# Shaping a nanobody against an actinomycete carrier domain

A glutamate on one helix of the target, a carrier domain-containing protein from Actinomycetes, is the meeting point for all three binding loops (CDRs) of the starting nanobody.

Target sequence: MLTIADVRAVITSEIRHLLVEAGGDDDPGLDDGGRALHEVGLNSLMLARLLIQLEGEFGVDPFASGEVSIVDVRSLDELAEVYRRAMATPRSVPG

Starting nanobody: QVQLVESVGGLVQPGDSLRLSCAASGPDIPLLYMAWFRQVPGKEREFVSHIRISGKTNYADSVEGRFTISRDSAKRTVYLQMNTLAPEDTAAYYCAAAGEILRYPDNEKYYESWGQGTLVTVSS

Predicted complex (target, then binder):
Amino acid sequence: MLTIADVRAVITSEIRHLLVEAGGDDDPGLDDGGRALHEVGLNSLMLARLLIQLEGEFGVDPFASGEVSIVDVRSLDELAEVYRRAMATPRSVPG
Amino acid sequence: QVQLVESVGGLVQPGDSLRLSCAASGPDIPLLYMAWFRQVPGKEREFVSHIRISGKTNYADSVEGRFTISRDSAKRTVYLQMNTLAPEDTAAYYCAAAGEILRYPDNEKYYESWGQGTLVTVSS
């Protein structure tokens, strides 16, 4: 089982990759897990791409059912916890 | 930069098993990928296996079903369990690691850190 720190490391690595591809700062202070997602420089297209990449890495999409919405995730720590929980909990089949 | 040290390899007989390990030291950064590559003398270095920090694994076709990659609970040591060894498995085995997500994790060019290699010889 991945620790929250491991999940966060994957997320920050992907965010850094996306920011560099867009010509941005590769050191936006991602070590602060309480930092708001909008403060790290992600626009909506980058956020959508991030979620696609994270599904590929973790094998889960915690937002597919609509039970958890990305607009309710405010920080890197919260995003990491959403993925960690999704990997630990079997998903219900939508009825 | 992360330093990687492989275990001592060995000389074994066909059909034998051998377990390699590789320990990381230096900066305490999460190692998002760890991998094994090997090089037969006179040939290019080739991918053997990688393991992601999530535990997800991938293998070269030539070793799938015979070799198993794994990591310790601290995720600083990677192992390669090599079963049913054959003379074609004779090579220098190299450990590799990356602290970033890799787009092409079976391509040696993208790994940031490398061990010095350890020789495995399977006699006939």

All structures and outcomes here come from comparing computed models of the complex, not from measurement. Residues are numbered sequentially along each chain, without an antibody numbering scheme.

That glutamate, Glu57, meets the binder's Tyr33 in CDR1, Arg52 in CDR2 and Ile101 in CDR3. The rest of the mostly helical site mixes nonpolar residues, such as Leu2 and Val10, with acidic ones, such as Asp6 and Glu14. Each candidate is compared with the parent sequence, meaning the best design so far.

## 1. I53R

If I53R were made, would predicted binding suffer?

Yes, severely. The binder's Ile53, in CDR2, rests against target Leu2 and Asp6, whereas the arginine variant cannot be placed on the target with confidence. Arginine might seem a natural partner for Asp6, but this spot probably needs a compact nonpolar side chain more than a complementary charge. Ile53 stays.

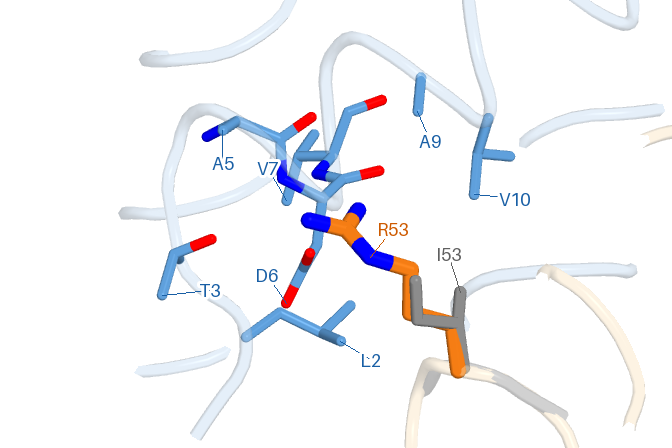
I53R overlaid on the parent's pose, with the old side chain gray, the new one orange and target residues, including Leu2, Asp6 and Val10, blue. The close-ups each come from a single predicted structure, whose polar contacts are dashed; the text follows the consensus of the predictions, so the two can differ.

## 2. I101D

Would I101D bind any differently from the parent sequence?

Yes, it is predicted to bind more weakly. The binder's Ile101 lies against target Val10, Ser13, Glu14 and Glu57, and makes a backbone hydrogen bond to Ser13. With aspartate, no reliable complex emerges, plausibly because a negative charge replaces nonpolar surface between two glutamates. The mutation is dropped.

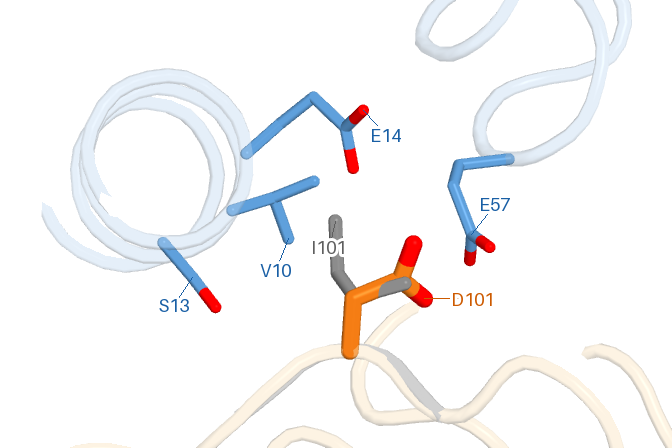
I101D overlaid on the parent's pose, beside target Val10, Ser13, Glu14 and Glu57.

## 3. L32D

Is the L32D candidate expected to bind better or worse than the parent sequence?

Far worse. Leu32 in CDR1 covers target Ala9 and Val10, and the aspartate variant finds no convincing way to dock. Burying a charge against these nonpolar residues would likely strip away its water and offer nothing in return. Leucine is retained.

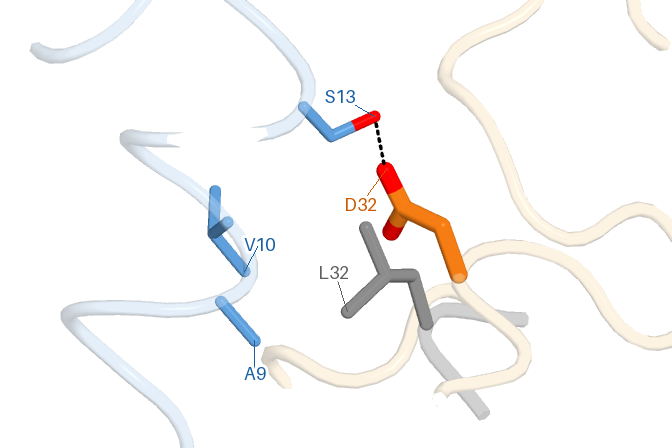
L32D beside target Ala9, Val10 and Ser13.

## 4. I53V

Would binding suffer with I53V?

No, it is predicted to hold steady. Valine preserves this CDR2 position's contacts with target Leu2 and Asp6, although the binder's Lys56 loses its hydrogen bond to the backbone of target Gly56. Either branched nonpolar side chain seems to serve. With no gain, the parent sequence keeps Ile53.

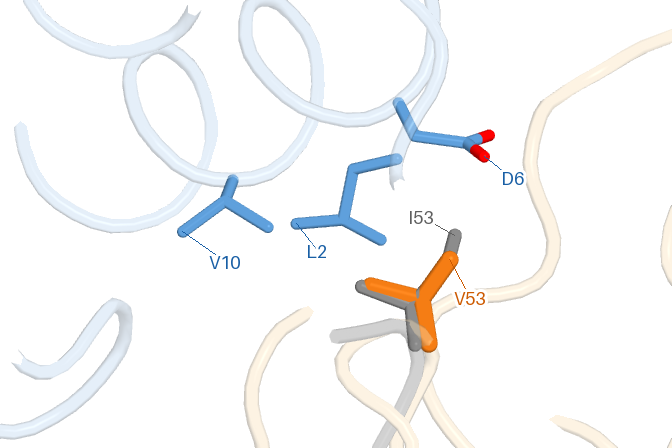
I53V beside target Leu2, Asp6 and Val10.

## 5. I101V/R103Y

Would I101V/R103Y change how the nanobody binds?

Yes, it binds more strongly in the model. In CDR3, Val101 keeps the isoleucine's contacts and adds a backbone hydrogen bond to target His17. Tyr103 replaces the arginine's salt bridge to target Glu14 with a hydrogen bond, still leans on His17 and also reaches Gln53.

The smaller valine may let the loop settle closer, while tyrosine offers both a flat ring and a polar tip. Neither mutation is tested alone, so the gain belongs to the pair. Both enter the parent sequence.

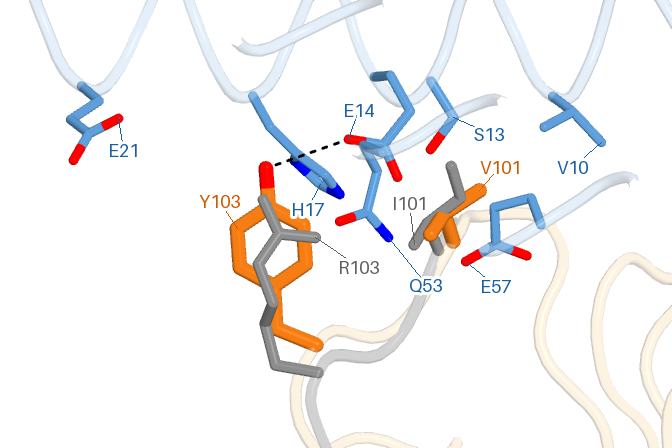
I101V/R103Y with target residues including Glu14, His17, Gln53 and Glu57.

## 6. L32H

Does L32H make predicted binding better or worse?

Much worse. The binder's Leu32 lies on target Ala9 and Val10, but histidine leaves the complex without a trustworthy arrangement. Its rigid, polar ring is probably a poor match for that small hydrophobic patch. The parent sequence is unchanged.

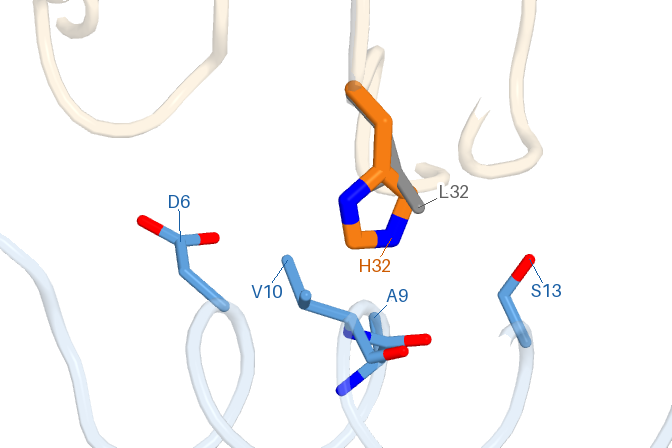
L32H overlaid on the parent's pose, near target Asp6, Ala9, Val10 and Ser13.

## 7. S54G/Y103W

If S54G/Y103W were made, would binding suffer?

Yes, predicted binding falls sharply. In the parent, Ser54 of CDR2 hydrogen-bonds to the backbone of target Glu57 and touches Phe58, while the binder's Tyr103 engages target Glu14, His17 and Gln53. The candidate does not dock reliably. Glycine may loosen its loop, and tryptophan is bulkier than tyrosine and lacks its hydroxyl, but the two effects cannot be separated. Neither mutation is kept.

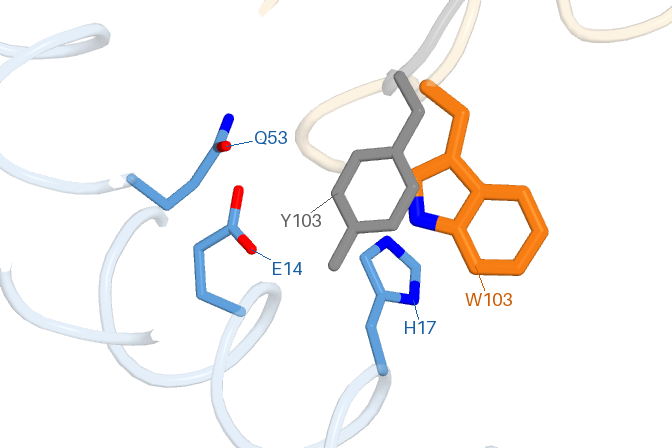
Y103W overlaid on the parent's pose, beside target Glu14, His17 and Gln53.

## 8. I53K

Would I53K bind any differently from the parent sequence?

Yes, it is predicted to bind far more weakly. Where the binder's Ile53 fits against target Leu2 and Asp6, lysine yields no dependable bound structure. Since arginine behaves similarly and valine is tolerated, nonpolar packing appears to matter more here than pairing with the nearby acid. Ile53 remains.

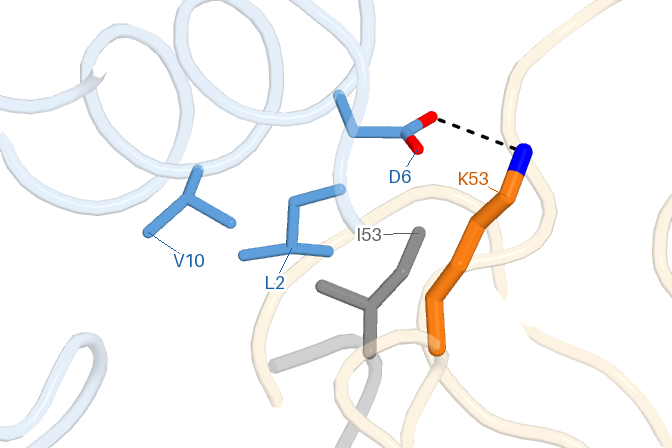
I53K beside target Leu2, Asp6 and Val10.

## 9. V101H

Should we expect better or worse binding from V101H?

Far worse. The binder's Val101 nestles among target Val10, Ser13, Glu14 and Glu57, with backbone hydrogen bonds to Ser13 and His17. Histidine makes the nanobody's placement uncertain, perhaps because a ring cannot fit where valine and isoleucine do. Valine stays.

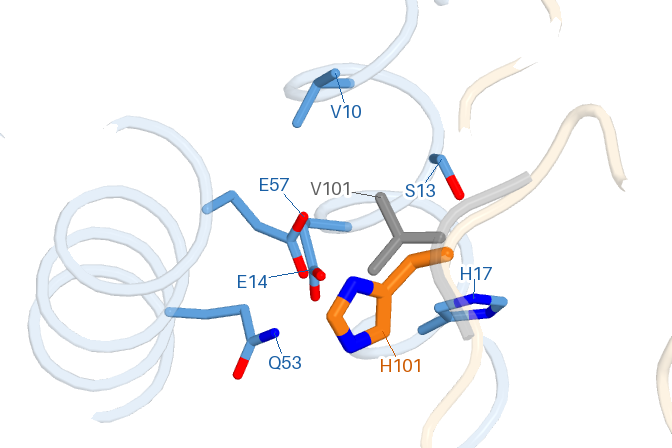
V101H overlaid on the parent's pose, with target residues including Ser13, Glu14, His17 and Glu57.

## 10. S54W/V101I

Would S54W/V101I harm binding?

Yes, the computed loss is large. The binder's Ser54 meets target Glu57 and Phe58, and its Val101 sits against the helix bearing target Ser13, but the double mutant gives no credible complex. The starting design accommodates Ile101, so crowding by Trp54 is the likelier cause, though this pair cannot establish it. Both mutations are discarded.

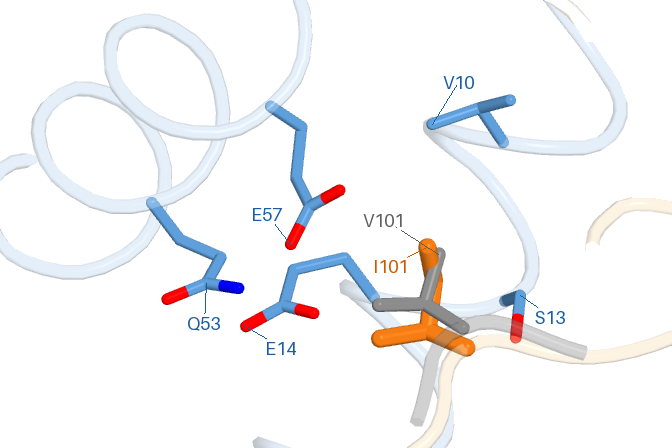
V101I beside target Val10, Ser13, Glu14, Gln53 and Glu57.

## 11. L32F/R52K

Would L32F/R52K make any difference to binding?

Yes, modelled binding is far weaker. The parent's Leu32 covers target Ala9 and Val10, and its Arg52 lies along target Glu57 in a salt bridge. The candidate has no well-defined binding mode. Phenylalanine stays nonpolar and lysine stays positive, which suggests that shape matters at one or both positions. Neither is carried forward.

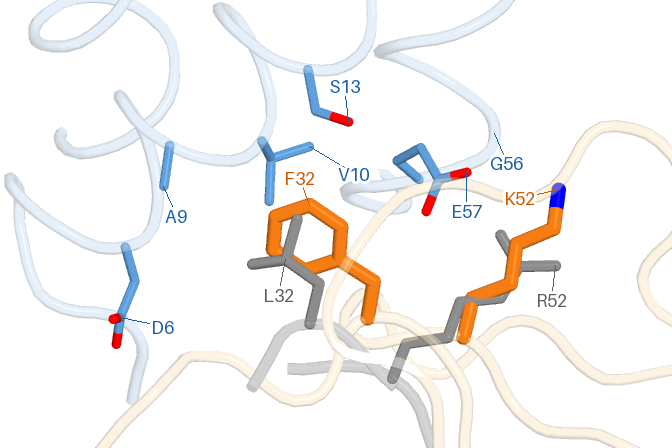
L32F/R52K with target residues including Ala9, Val10 and Glu57.

## 12. Y111W

Does the Y111W candidate bind better or worse than the parent sequence?

Better, according to the prediction. Neither tyrosine nor tryptophan at this CDR3 position touches the target consistently. Elsewhere, the binder's Ser54 loses contact with target Phe58, and its Val101 with target Val10. The contacts do not explain the gain, although an effect on loop shape is possible. Trp111 joins the parent sequence.

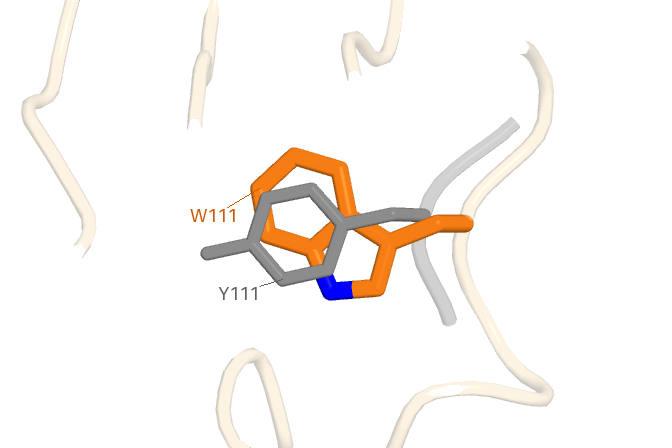
Y111W, with no target residue close enough to be drawn.

## 13. Y33F

If Y33F were made, would binding suffer?

No, it is expected to stay about the same. Tyr33 in CDR1 rests on target Glu57 and hydrogen-bonds to it, whereas phenylalanine, lacking the hydroxyl, only grazes it. That bond may be worth little because water can replace it. The parent sequence keeps Tyr33.

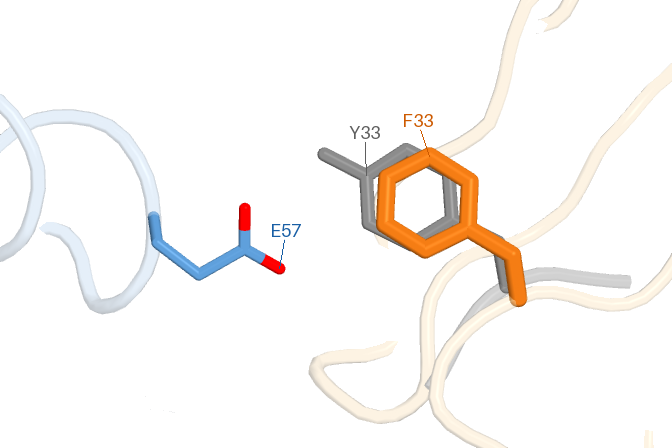
Y33F beside target Glu57.

## 14. L32M/V101G

Would L32M/V101G bind any differently from the parent sequence?

Yes, much more weakly in the model. The parent's Leu32 contacts target Ala9 and Val10, and its Val101 fits against target Ser13, Glu14 and Glu57. With both replaced, docking becomes unreliable. Glycine removes a packing side chain and frees the backbone, while methionine is more flexible than leucine, so either could be responsible. Both are dropped.

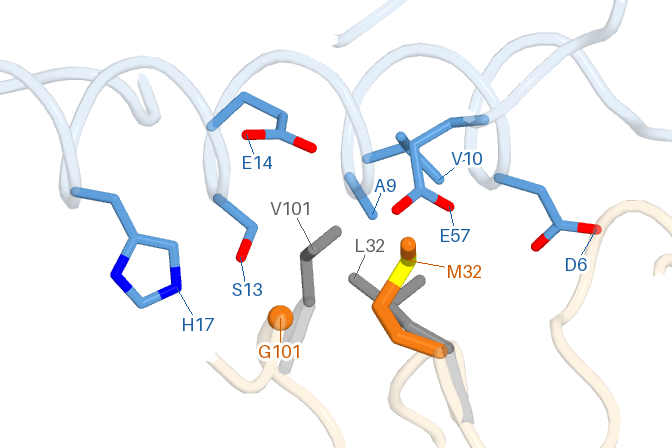
L32M/V101G overlaid on the parent's pose, with target residues including Ala9, Val10, Ser13 and Glu57.

## 15. S54V

Is binding better or worse with S54V?

Predicted binding improves. The binder's Ser54 hydrogen-bonds to the backbone of target Glu57, and valine exchanges that bond for contact with target Leu2 and Phe58. Covering these hydrophobic side chains with a compact nonpolar group probably outweighs the lost bond. Val54 enters the parent sequence.

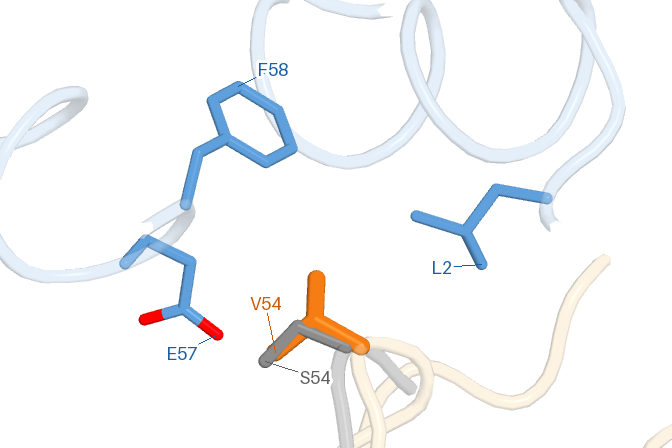
S54V beside target Leu2, Glu57 and Phe58.

## 16. V101Y

Would binding suffer with V101Y?

Yes, the predicted drop is steep. The binder's Val101 sits against target Ser13, Glu14 and Glu57, with backbone hydrogen bonds to Ser13 and His17, whereas the tyrosine variant cannot be positioned reliably. As with histidine, a ring probably keeps the loop from approaching the helix. Val101 is retained.

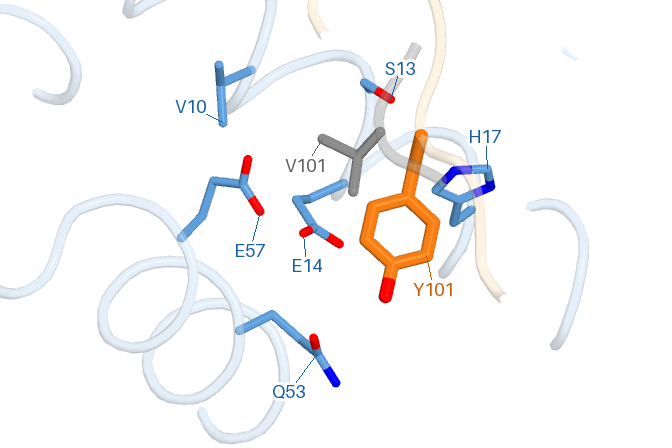
V101Y overlaid on the parent's pose, with target residues including Ser13, Glu14, His17 and Glu57.

## What this target wants

The best design carries S54V/I101V/R103Y/Y111W. It is predicted to bind far better than the starting nanobody, with moderate confidence in the modelled interface.

Its sequence: QVQLVESVGGLVQPGDSLRLSCAASGPDIPLLYMAWFRQVPGKEREFVSHIRIVGKTNYADSVEGRFTISRDSAKRTVYLQMNTLAPEDTAAYYCAAAGEVLYYPDNEKYWESWGQGTLVTVSS

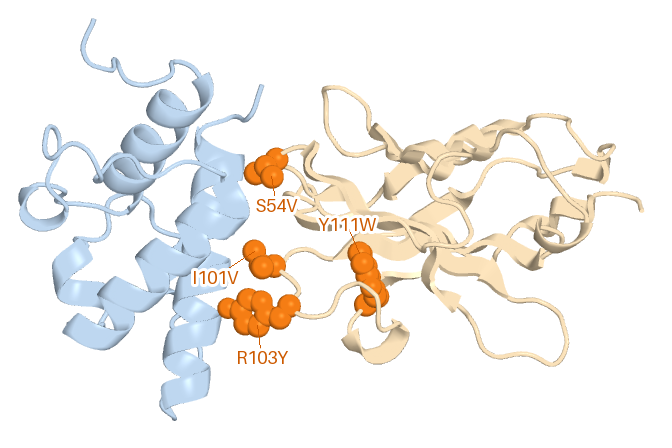
The whole complex, with the target pale blue, the binder pale orange and the S54V/I101V/R103Y/Y111W side chains as orange spheres.

The predictions favor branched nonpolar side chains at the heart of the interface. The binder's Leu32 covers target Ala9 and Val10, isoleucine or valine at position 53 meets target Leu2 and Asp6, and Val54 reaches target Leu2 and Phe58. In CDR3, they favor compact Val101 together with aromatic Tyr103, which hydrogen-bond along the helix bearing target Ser13, Glu14 and His17. The binder's Trp111 also helps, apparently indirectly.

At target Glu57, the binder's Arg52 keeps its salt bridge, though its contribution is never isolated, and the hydroxyl of its Tyr33 appears dispensable. The predictions argue against aspartate or histidine at binder position 32, long positive side chains at 53, and aspartate or rings at 101. Despite the site's acidic residues, they favor a close nonpolar fit over added charge.